# A nanobody against a Chloroflexota DUF3303 protein

The nanobody covered a surface of helices and loops beside an exposed strand edge on its target, a DUF3303 domain-containing protein from Chloroflexota. The site combined hydrophobic side chains with several acidic ones. Structures were modelled, and each verdict on binding was a prediction from the computed interface, with nothing measured.

Target: MLFHVTTQHSWETCRGRMREGLDPHSQPPSEMYRWVEGNNDVKVLCAWEHPSAQRYYAIVEADEYESVVELFNPRMRLMWVGDIDILPVDDIVSRRKDSGDWGQ

Starting nanobody: QVQLQESGGGLVQPGGSLTLSCAASGYTGSIHAMGWFRQAPGKENEGVAAIFSFSGRTTYADSVKGRFTISRDNAKDTVYLRMNSLKPEDTAIYYCASLVDTDRPYRLSTYWGQGTQVTVSS

Predicted starting complex, target first:
Amino acid sequence: MLFHVTTQHSWETCRGRMREGLDPHSQPPSEMYRWVEGNNDVKVLCAWEHPSAQRYYAIVEADEYESVVELFNPRMRLMWVGDIDILPVDDIVSRRKDSGDWGQ
Amino acid sequence: QVQLQESGGGLVQPGGSLTLSCAASGYTGSIHAMGWFRQAPGKENEGVAAIFSFSGRTTYADSVKGRFTISRDNAKDTVYLRMNSLKPEDTAIYYCASLVDTDRPYRLSTYWGQGTQVTVSS
């Protein structure tokens, strides 16, 4: 199954962590973007960062929704700072190409 | 509103043990994960451990693996962090955090507690 993943920095979560001195973007260089490597259960097909909006976007492949949730563990803590949308999706570009209707 | 309450922090000597607890309340959907983060003054935030509700899987930071154990009491929505062989480097404020369903389908939100101080010194 394909999932569209969007993470968004939550103002309420950020303000609380900022008061306690936590920086949601602080990570060692070796941990930066590690989540895009996926794991045995989740294949990350593509991922994007919008630094100014503190948002991440990805397309991932997994058998189950909960497998995608588990991609975002504390070692990859960047995603524990707001909202996470994990939507099942279909690839309609491929459908259009495979139907033979592309460019018609 | 979702609230997380940490307890169990304190002062302990090097080599000692502490157990932290975190109780969740005020949620309306499922809790998908609970975990612990820590931060010492002037240092980066570090994820410590998490437990995932549906699989029961746990994860740990390399710096605590083998010394810390996360567990959950499913009946009480309470998570525990048993910390053994404590070192001065473990001194930090420890925060409980959770990933919880929202009223919007396919959306999870994060919630954080206020933190509990752990100090490891002689």

Numbering ran sequentially along each chain, without an antibody scheme. Every substitution was in the nanobody, and each mutant was compared with the baseline, the best design up to that point.

## p.Ala50Leu/p.Phe52Tyr/p.Leu99Phe

In CDR2, Ala50 rested on target Pro74 and Phe52 on Glu70 and Asn73; CDR3 Leu99 met target Trp80. The mutant was predicted to be strongly deleterious. No reliable pose emerged, perhaps because the larger side chains crowded the interface.

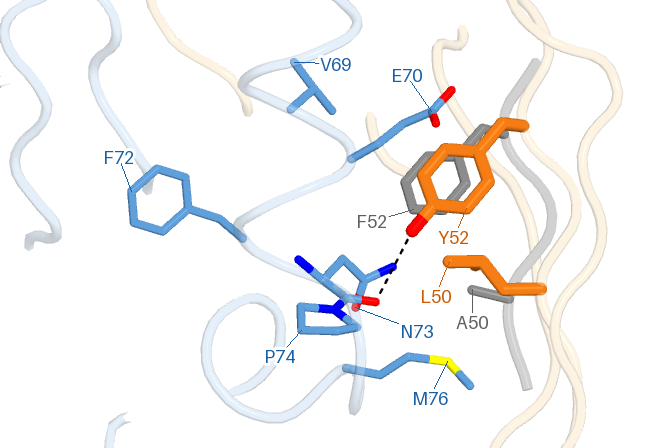
p.Phe52Tyr and p.Ala50Leu near target Glu70, Asn73 and Pro74, with old side chains gray, new ones orange and target residues blue. The close-ups each come from a single predicted structure, whose polar contacts are dashed; only those that persist from model to model count as bonds in the text.

## p.Phe52Lys/p.Leu99Tyr/p.Tyr106Asp

Alongside Phe52 and Leu99, this changed CDR3 Tyr106, which lay against target Leu87 and Pro88 and paired backbones with Ile86. The set was expected to hurt severely and gave no dependable complex. Trading aromatic rings for charges plausibly cost hydrophobic contact.

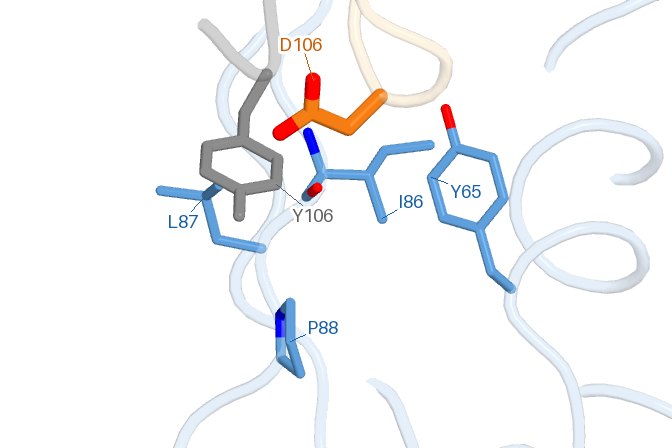
p.Tyr106Asp beside target Tyr65, Ile86, Leu87 and Pro88.

## p.Gly35Arg/p.Tyr106His/p.Leu108His

CDR1 Gly35 grazed target Trp80. Leu108, near Tyr106, touched target Val69 and hydrogen-bonded to the Ile84 backbone. The prediction was strongly deleterious, with placement uncertain. Polar replacements may have suited these hydrophobic neighbours poorly.

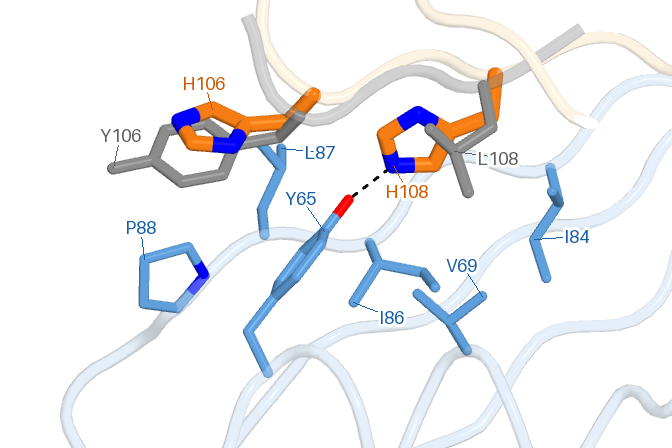
p.Tyr106His and p.Leu108His near target Val69, Ile84 and Leu87.

## p.Met34Ile/p.Thr59Tyr

CDR1 Met34 only brushed target Trp80, while CDR2 Thr59 contacted target Asn73. The pair was predicted to be beneficial and became the baseline. Ile34 stayed peripheral, but Tyr59 extended across target Asn73, Pro74 and Arg75. That broader cover probably mattered, though it was not tested alone.

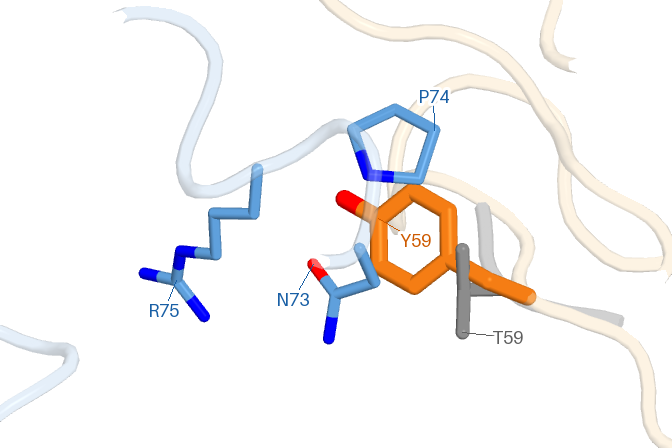
p.Thr59Tyr beside target Asn73, Pro74 and Arg75.

## p.Ile34Arg/p.Tyr106His

Ile34 skimmed target Trp80, and Tyr106 now reached target Tyr65 as well as Leu87 and Pro88. Replacing both was expected to hurt. His106 kept the backbone pairing but lost target Tyr65, suggesting less complete cover. Arg34 added no firm contact and may have disturbed a position that usually faces the nanobody core.

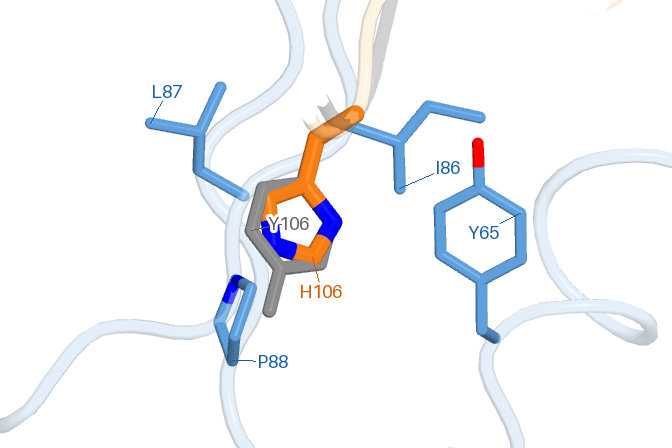
p.Tyr106His with target Tyr65, Ile86, Leu87 and Pro88.

## p.Arg57Asn/p.Ser98Thr/p.Tyr106Leu

CDR2 Arg57 formed a salt bridge with target Glu70, CDR3 Ser98 grazed Trp80, and Tyr106 covered the Tyr65 patch. This mutant was predicted to be deleterious. Asn57 replaced the salt bridge with a hydrogen bond, and Leu106 lost target Pro88. Either could have contributed, whereas Thr98 remained marginal.

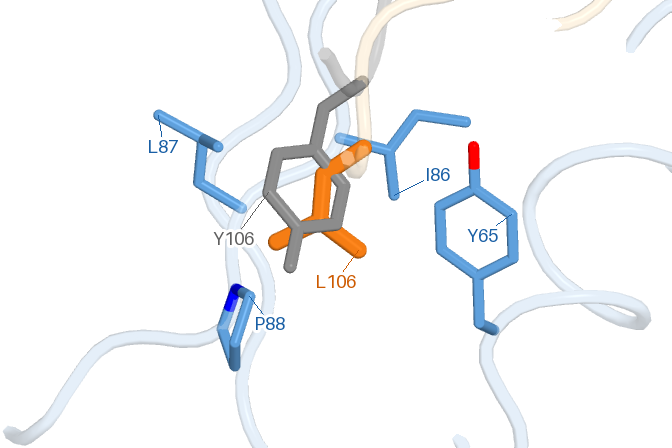
p.Tyr106Leu near target Tyr65, Leu87 and Pro88.

## p.His32Phe/p.Ala50Phe

CDR1 His32 hydrogen-bonded to target Glu66, and Ala50 sat against Pro74. The phenylalanines were expected to hurt badly. Phe32 reached target Tyr65 and Val69, and Phe50 added Trp80, but the Glu66 bond disappeared. The extra contact apparently did not offset that loss or possible crowding.

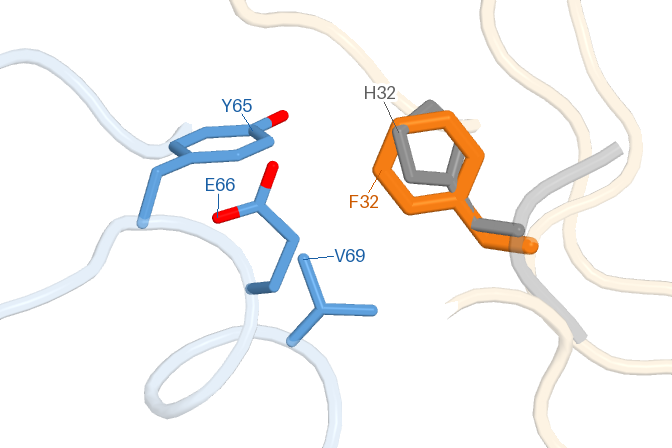
p.His32Phe near target Tyr65, Glu66 and Val69.

## p.Arg57His/p.Tyr106Arg

Arg57 paired with target Glu70, and Tyr106 spanned target Tyr65, Leu87 and Pro88. A deleterious effect was predicted. His57 offered a hydrogen bond instead of the salt bridge, and Arg106 missed target Pro88. Those losses likely outweighed a new bridge from nanobody Arg107 to target Asp83.

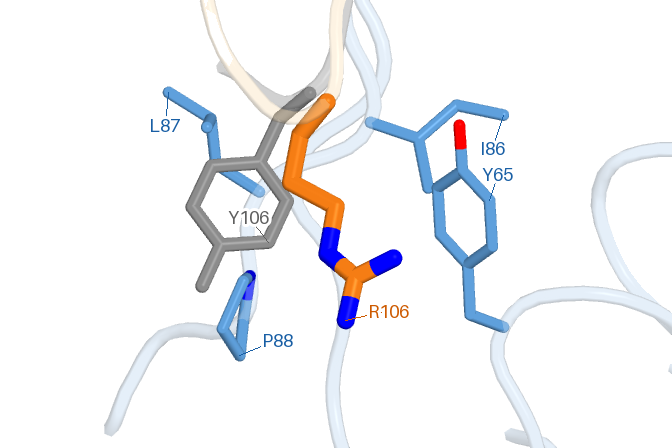
p.Tyr106Arg beside target Tyr65, Leu87 and Pro88.

## p.Ser98Asp/p.Leu99Phe

Ser98 lay at the margin of target Trp80, with Leu99 directly against it. The combination was predicted to be strongly deleterious. Phe99 also reached target Val69, Met79 and Ile84, yet nanobody Thr110 lost its backbone pairing with target Gly82, and nanobody Phe37 and Asn45 lost packing against Arg77. The ring may have displaced its neighbours, or the new charge may have been unfavorable.

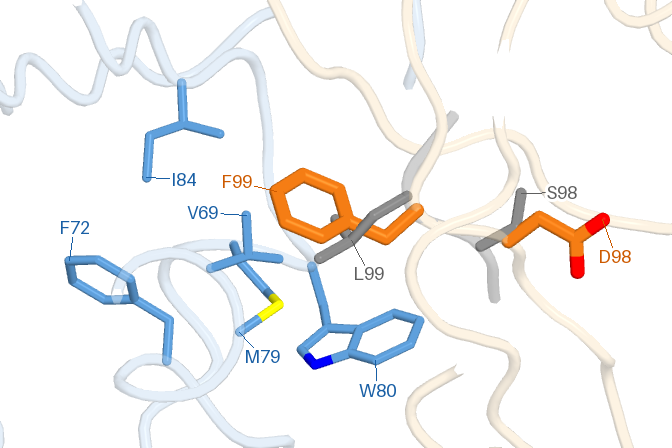
p.Leu99Phe and p.Ser98Asp near target Val69, Met79, Trp80 and Ile84.

## p.His32Asp/p.Tyr59Thr/p.Tyr106Phe

His32 bonded to target Glu66, Tyr59 covered target Asn73 to Arg75, and Tyr106 lay by the strand edge. These substitutions were expected to hurt greatly, and no trustworthy pose resulted. Repulsion between Asp32 and target Glu66 was one possible cause, and lost cover at position 59 another.

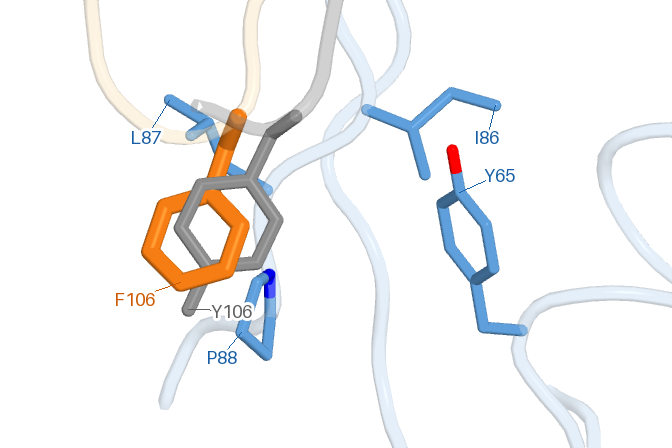
p.Tyr106Phe with target Tyr65, Ile86, Leu87 and Pro88.

## p.Tyr59Val/p.Ser98Pro

Tyr59 stretched over target Pro74 and its neighbours, while Ser98 scarcely met Trp80. The mutant was predicted to be highly deleterious and could not be placed reliably. Valine had less reach, and proline may have distorted the base of CDR3.

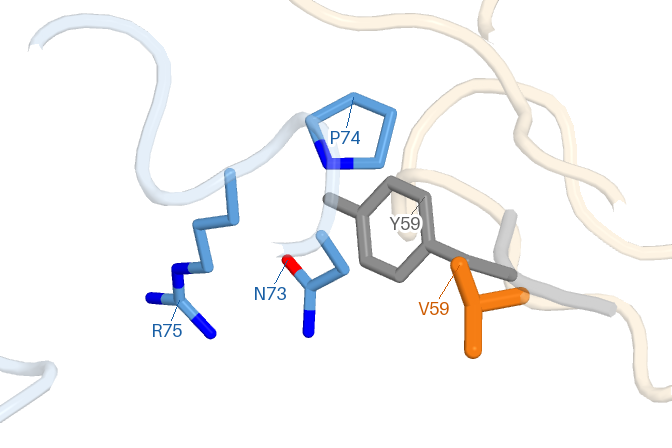
p.Tyr59Val, laid onto the earlier design's pose, near target Asn73, Pro74 and Arg75.

## p.Gly35Val/p.Tyr59Val/p.Ser98Tyr

Gly35 brushed target Pro74 and Trp80, Tyr59 covered Asn73 to Arg75, and Ser98 grazed Trp80. Together the substitutions were expected to hurt. Val35 settled against target Pro74 and Trp80, but Val59 kept only faint contact and Tyr98 found no stable partner. Nanobody Phe37 also lost target Pro74, so the added bulk may merely have traded one contact for another.

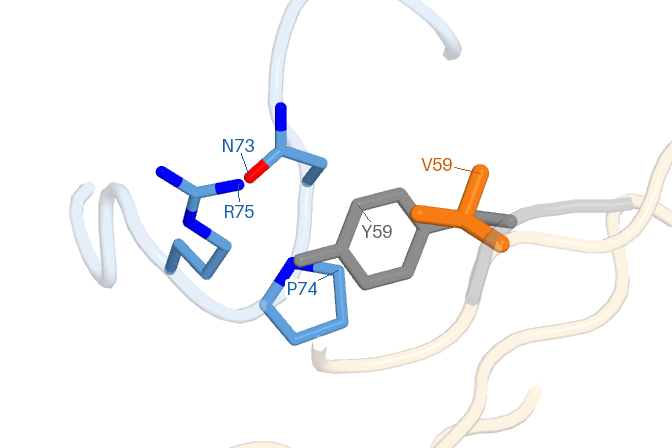
p.Tyr59Val beside target Asn73, Pro74 and Arg75.

## p.Tyr59Phe/p.Leu108Ser

Tyr59 lay over target Asn73 to Arg75, and Leu108 leaned on target Val69. The predicted effect was strongly deleterious. Ser108 preserved the backbone pairing with target Ile84 but lost Val69, probably leaving a hydrophobic gap. Phe59 made no persistent contact, so a ring alone did not ensure cover in this mutant.

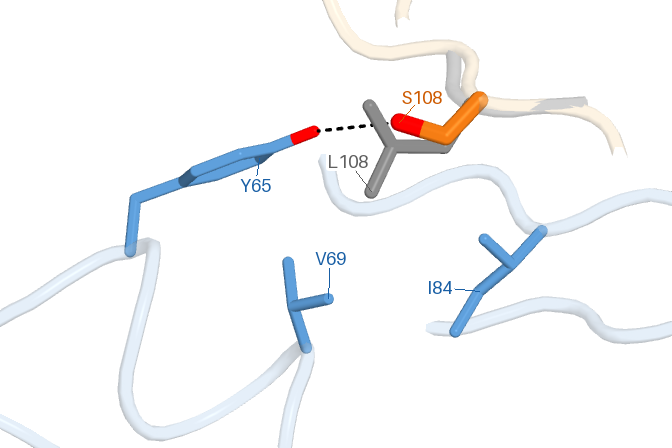
p.Leu108Ser near target Tyr65, Val69 and Ile84.

## p.Arg57Lys/p.Leu99Pro/p.Arg107His

Arg57 bridged to target Glu70, Leu99 met Trp80, and CDR3 Arg107 lay along target Asp83 and Asp85, forming a salt bridge with the latter. The set was expected to help and became the baseline. Lys57 bridged to both target Asp41 and Glu70, Pro99 contacted Met79 and Trp80, and His107 stayed against the aspartates without the salt bridge. Better charge pairing or a compact, stiffer CDR3 could explain the gain, but neither was isolated.

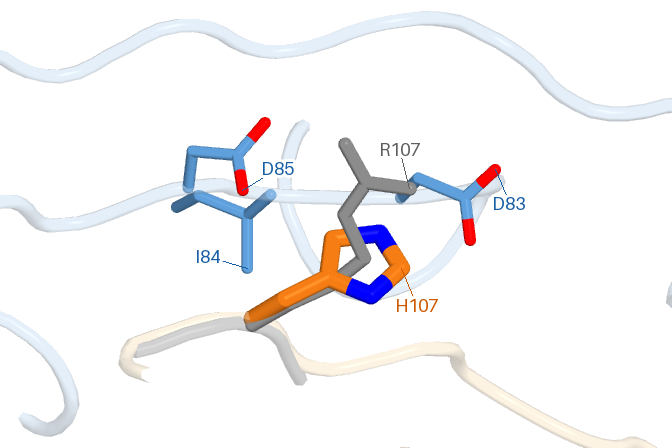
p.Arg107His beside target Asp83, Ile84 and Asp85.

## p.His32Lys/p.Pro99Leu

His32 hydrogen-bonded to target Glu66, and Pro99 nestled against Met79 and Trp80. This pair was predicted to be strongly deleterious. Lys32 gained a salt bridge with target Glu66, but Leu99 lost Met79, as did nanobody Thr110, and nanobody Ala50 and Phe52 lost target Trp80 and Val69, respectively. Looser central packing seemed to outweigh the new charge pair.

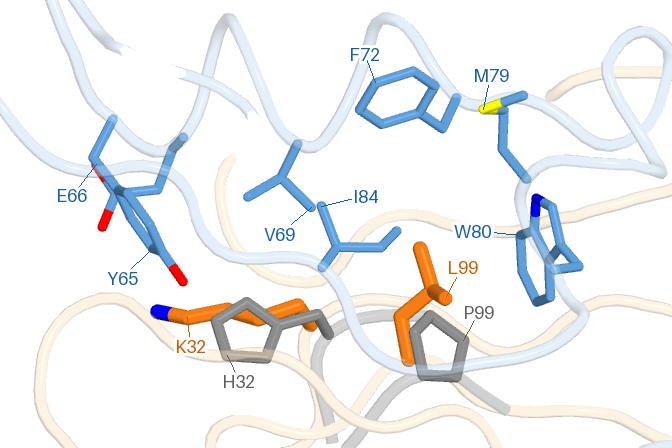
p.Pro99Leu and p.His32Lys near target Glu66, Met79 and Trp80.

## p.Ile34Leu/p.Ala50Phe/p.Tyr59Glu

Ile34 skimmed target Trp80, Ala50 touched Pro74 and Trp80, and Tyr59 spanned Asn73 to Arg75. The mutant was expected to hurt severely. Leu34 stayed peripheral, Phe50 lost target Pro74, and Glu59 offered only a hydrogen bond to Asn73. Nanobody His32 also lost its bond to target Glu66, suggesting a wider shift in fit.

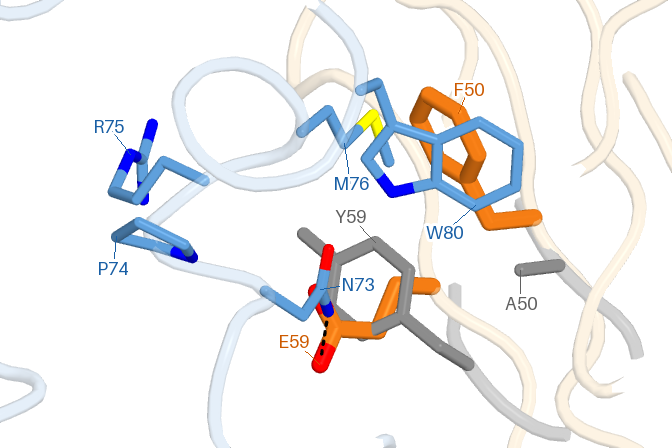
p.Tyr59Glu and p.Ala50Phe near target Asn73, Pro74, Arg75 and Trp80.

## p.Phe54Tyr/p.Tyr106Val/p.Ser109Tyr

CDR2 Phe54 rested on target Glu66, Tyr106 covered the Tyr65 patch, and CDR3 Ser109 hydrogen-bonded to target Asp83. The prediction was strongly deleterious, without a credible pose. Shrinking position 106 while enlarging 109 may have disrupted the fit along the strand.

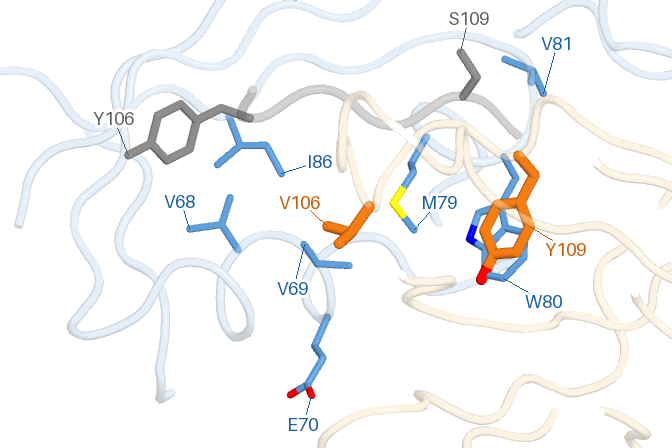
p.Tyr106Val and p.Ser109Tyr, laid onto the earlier design's pose, with target Val69, Met79, Trp80 and Ile86.

## The resulting design

The best design carried p.Met34Ile/p.Arg57Lys/p.Thr59Tyr/p.Leu99Pro/p.Arg107His. It had a confidently modelled interface and was predicted to bind far better than the start.

Final nanobody: QVQLQESGGGLVQPGGSLTLSCAASGYTGSIHAIGWFRQAPGKENEGVAAIFSFSGKTYYADSVKGRFTISRDNAKDTVYLRMNSLKPEDTAIYYCASPVDTDRPYHLSTYWGQGTQVTVSS

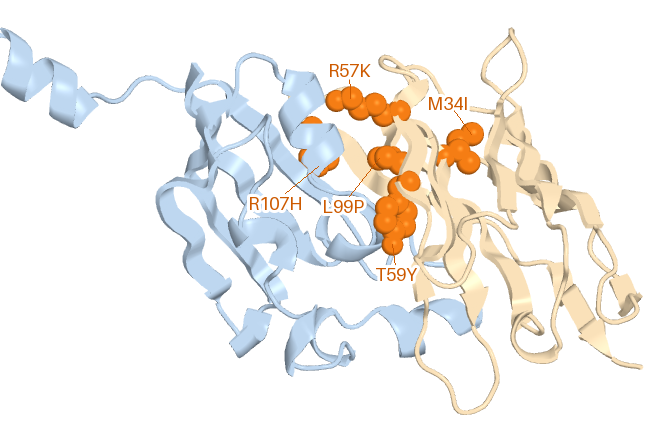
The final complex, with the target pale blue, the nanobody pale orange and side chains differing from the start as orange spheres.

## What the target wants

The predictions favored close, compact packing around target Pro74, Met79 and Trp80, supplied by nanobody Ala33, Ala50, Ala97 and Pro99, with framework Phe37 and Trp112 alongside. They also favored a CDR3 that paired with the target backbone at Gly82, Ile84 and Ile86 through positions 110, 108 and 106.

Around that centre, the preferred nanobody side chains were tyrosine at 59 over target Asn73 to Arg75, tyrosine at 106 over Tyr65, Leu87 and Pro88, and hydrophobic Phe52 and Leu108 against Val69. For the target's acids, the models favored a positive charge at 57 facing Asp41 and Glu70, and histidine at 32 facing Glu66. The salt bridge from position 107 appeared dispensable, with nanobody Arg104 pairing with target Asp85 in the final model.

Because substitutions always came in groups, individual preferences remained inferences. The predictions argued against bulk at 50, aromatic rings at 99, polar residues at 108, an uncharged residue at 57, and replacing His32, Tyr59 or Tyr106.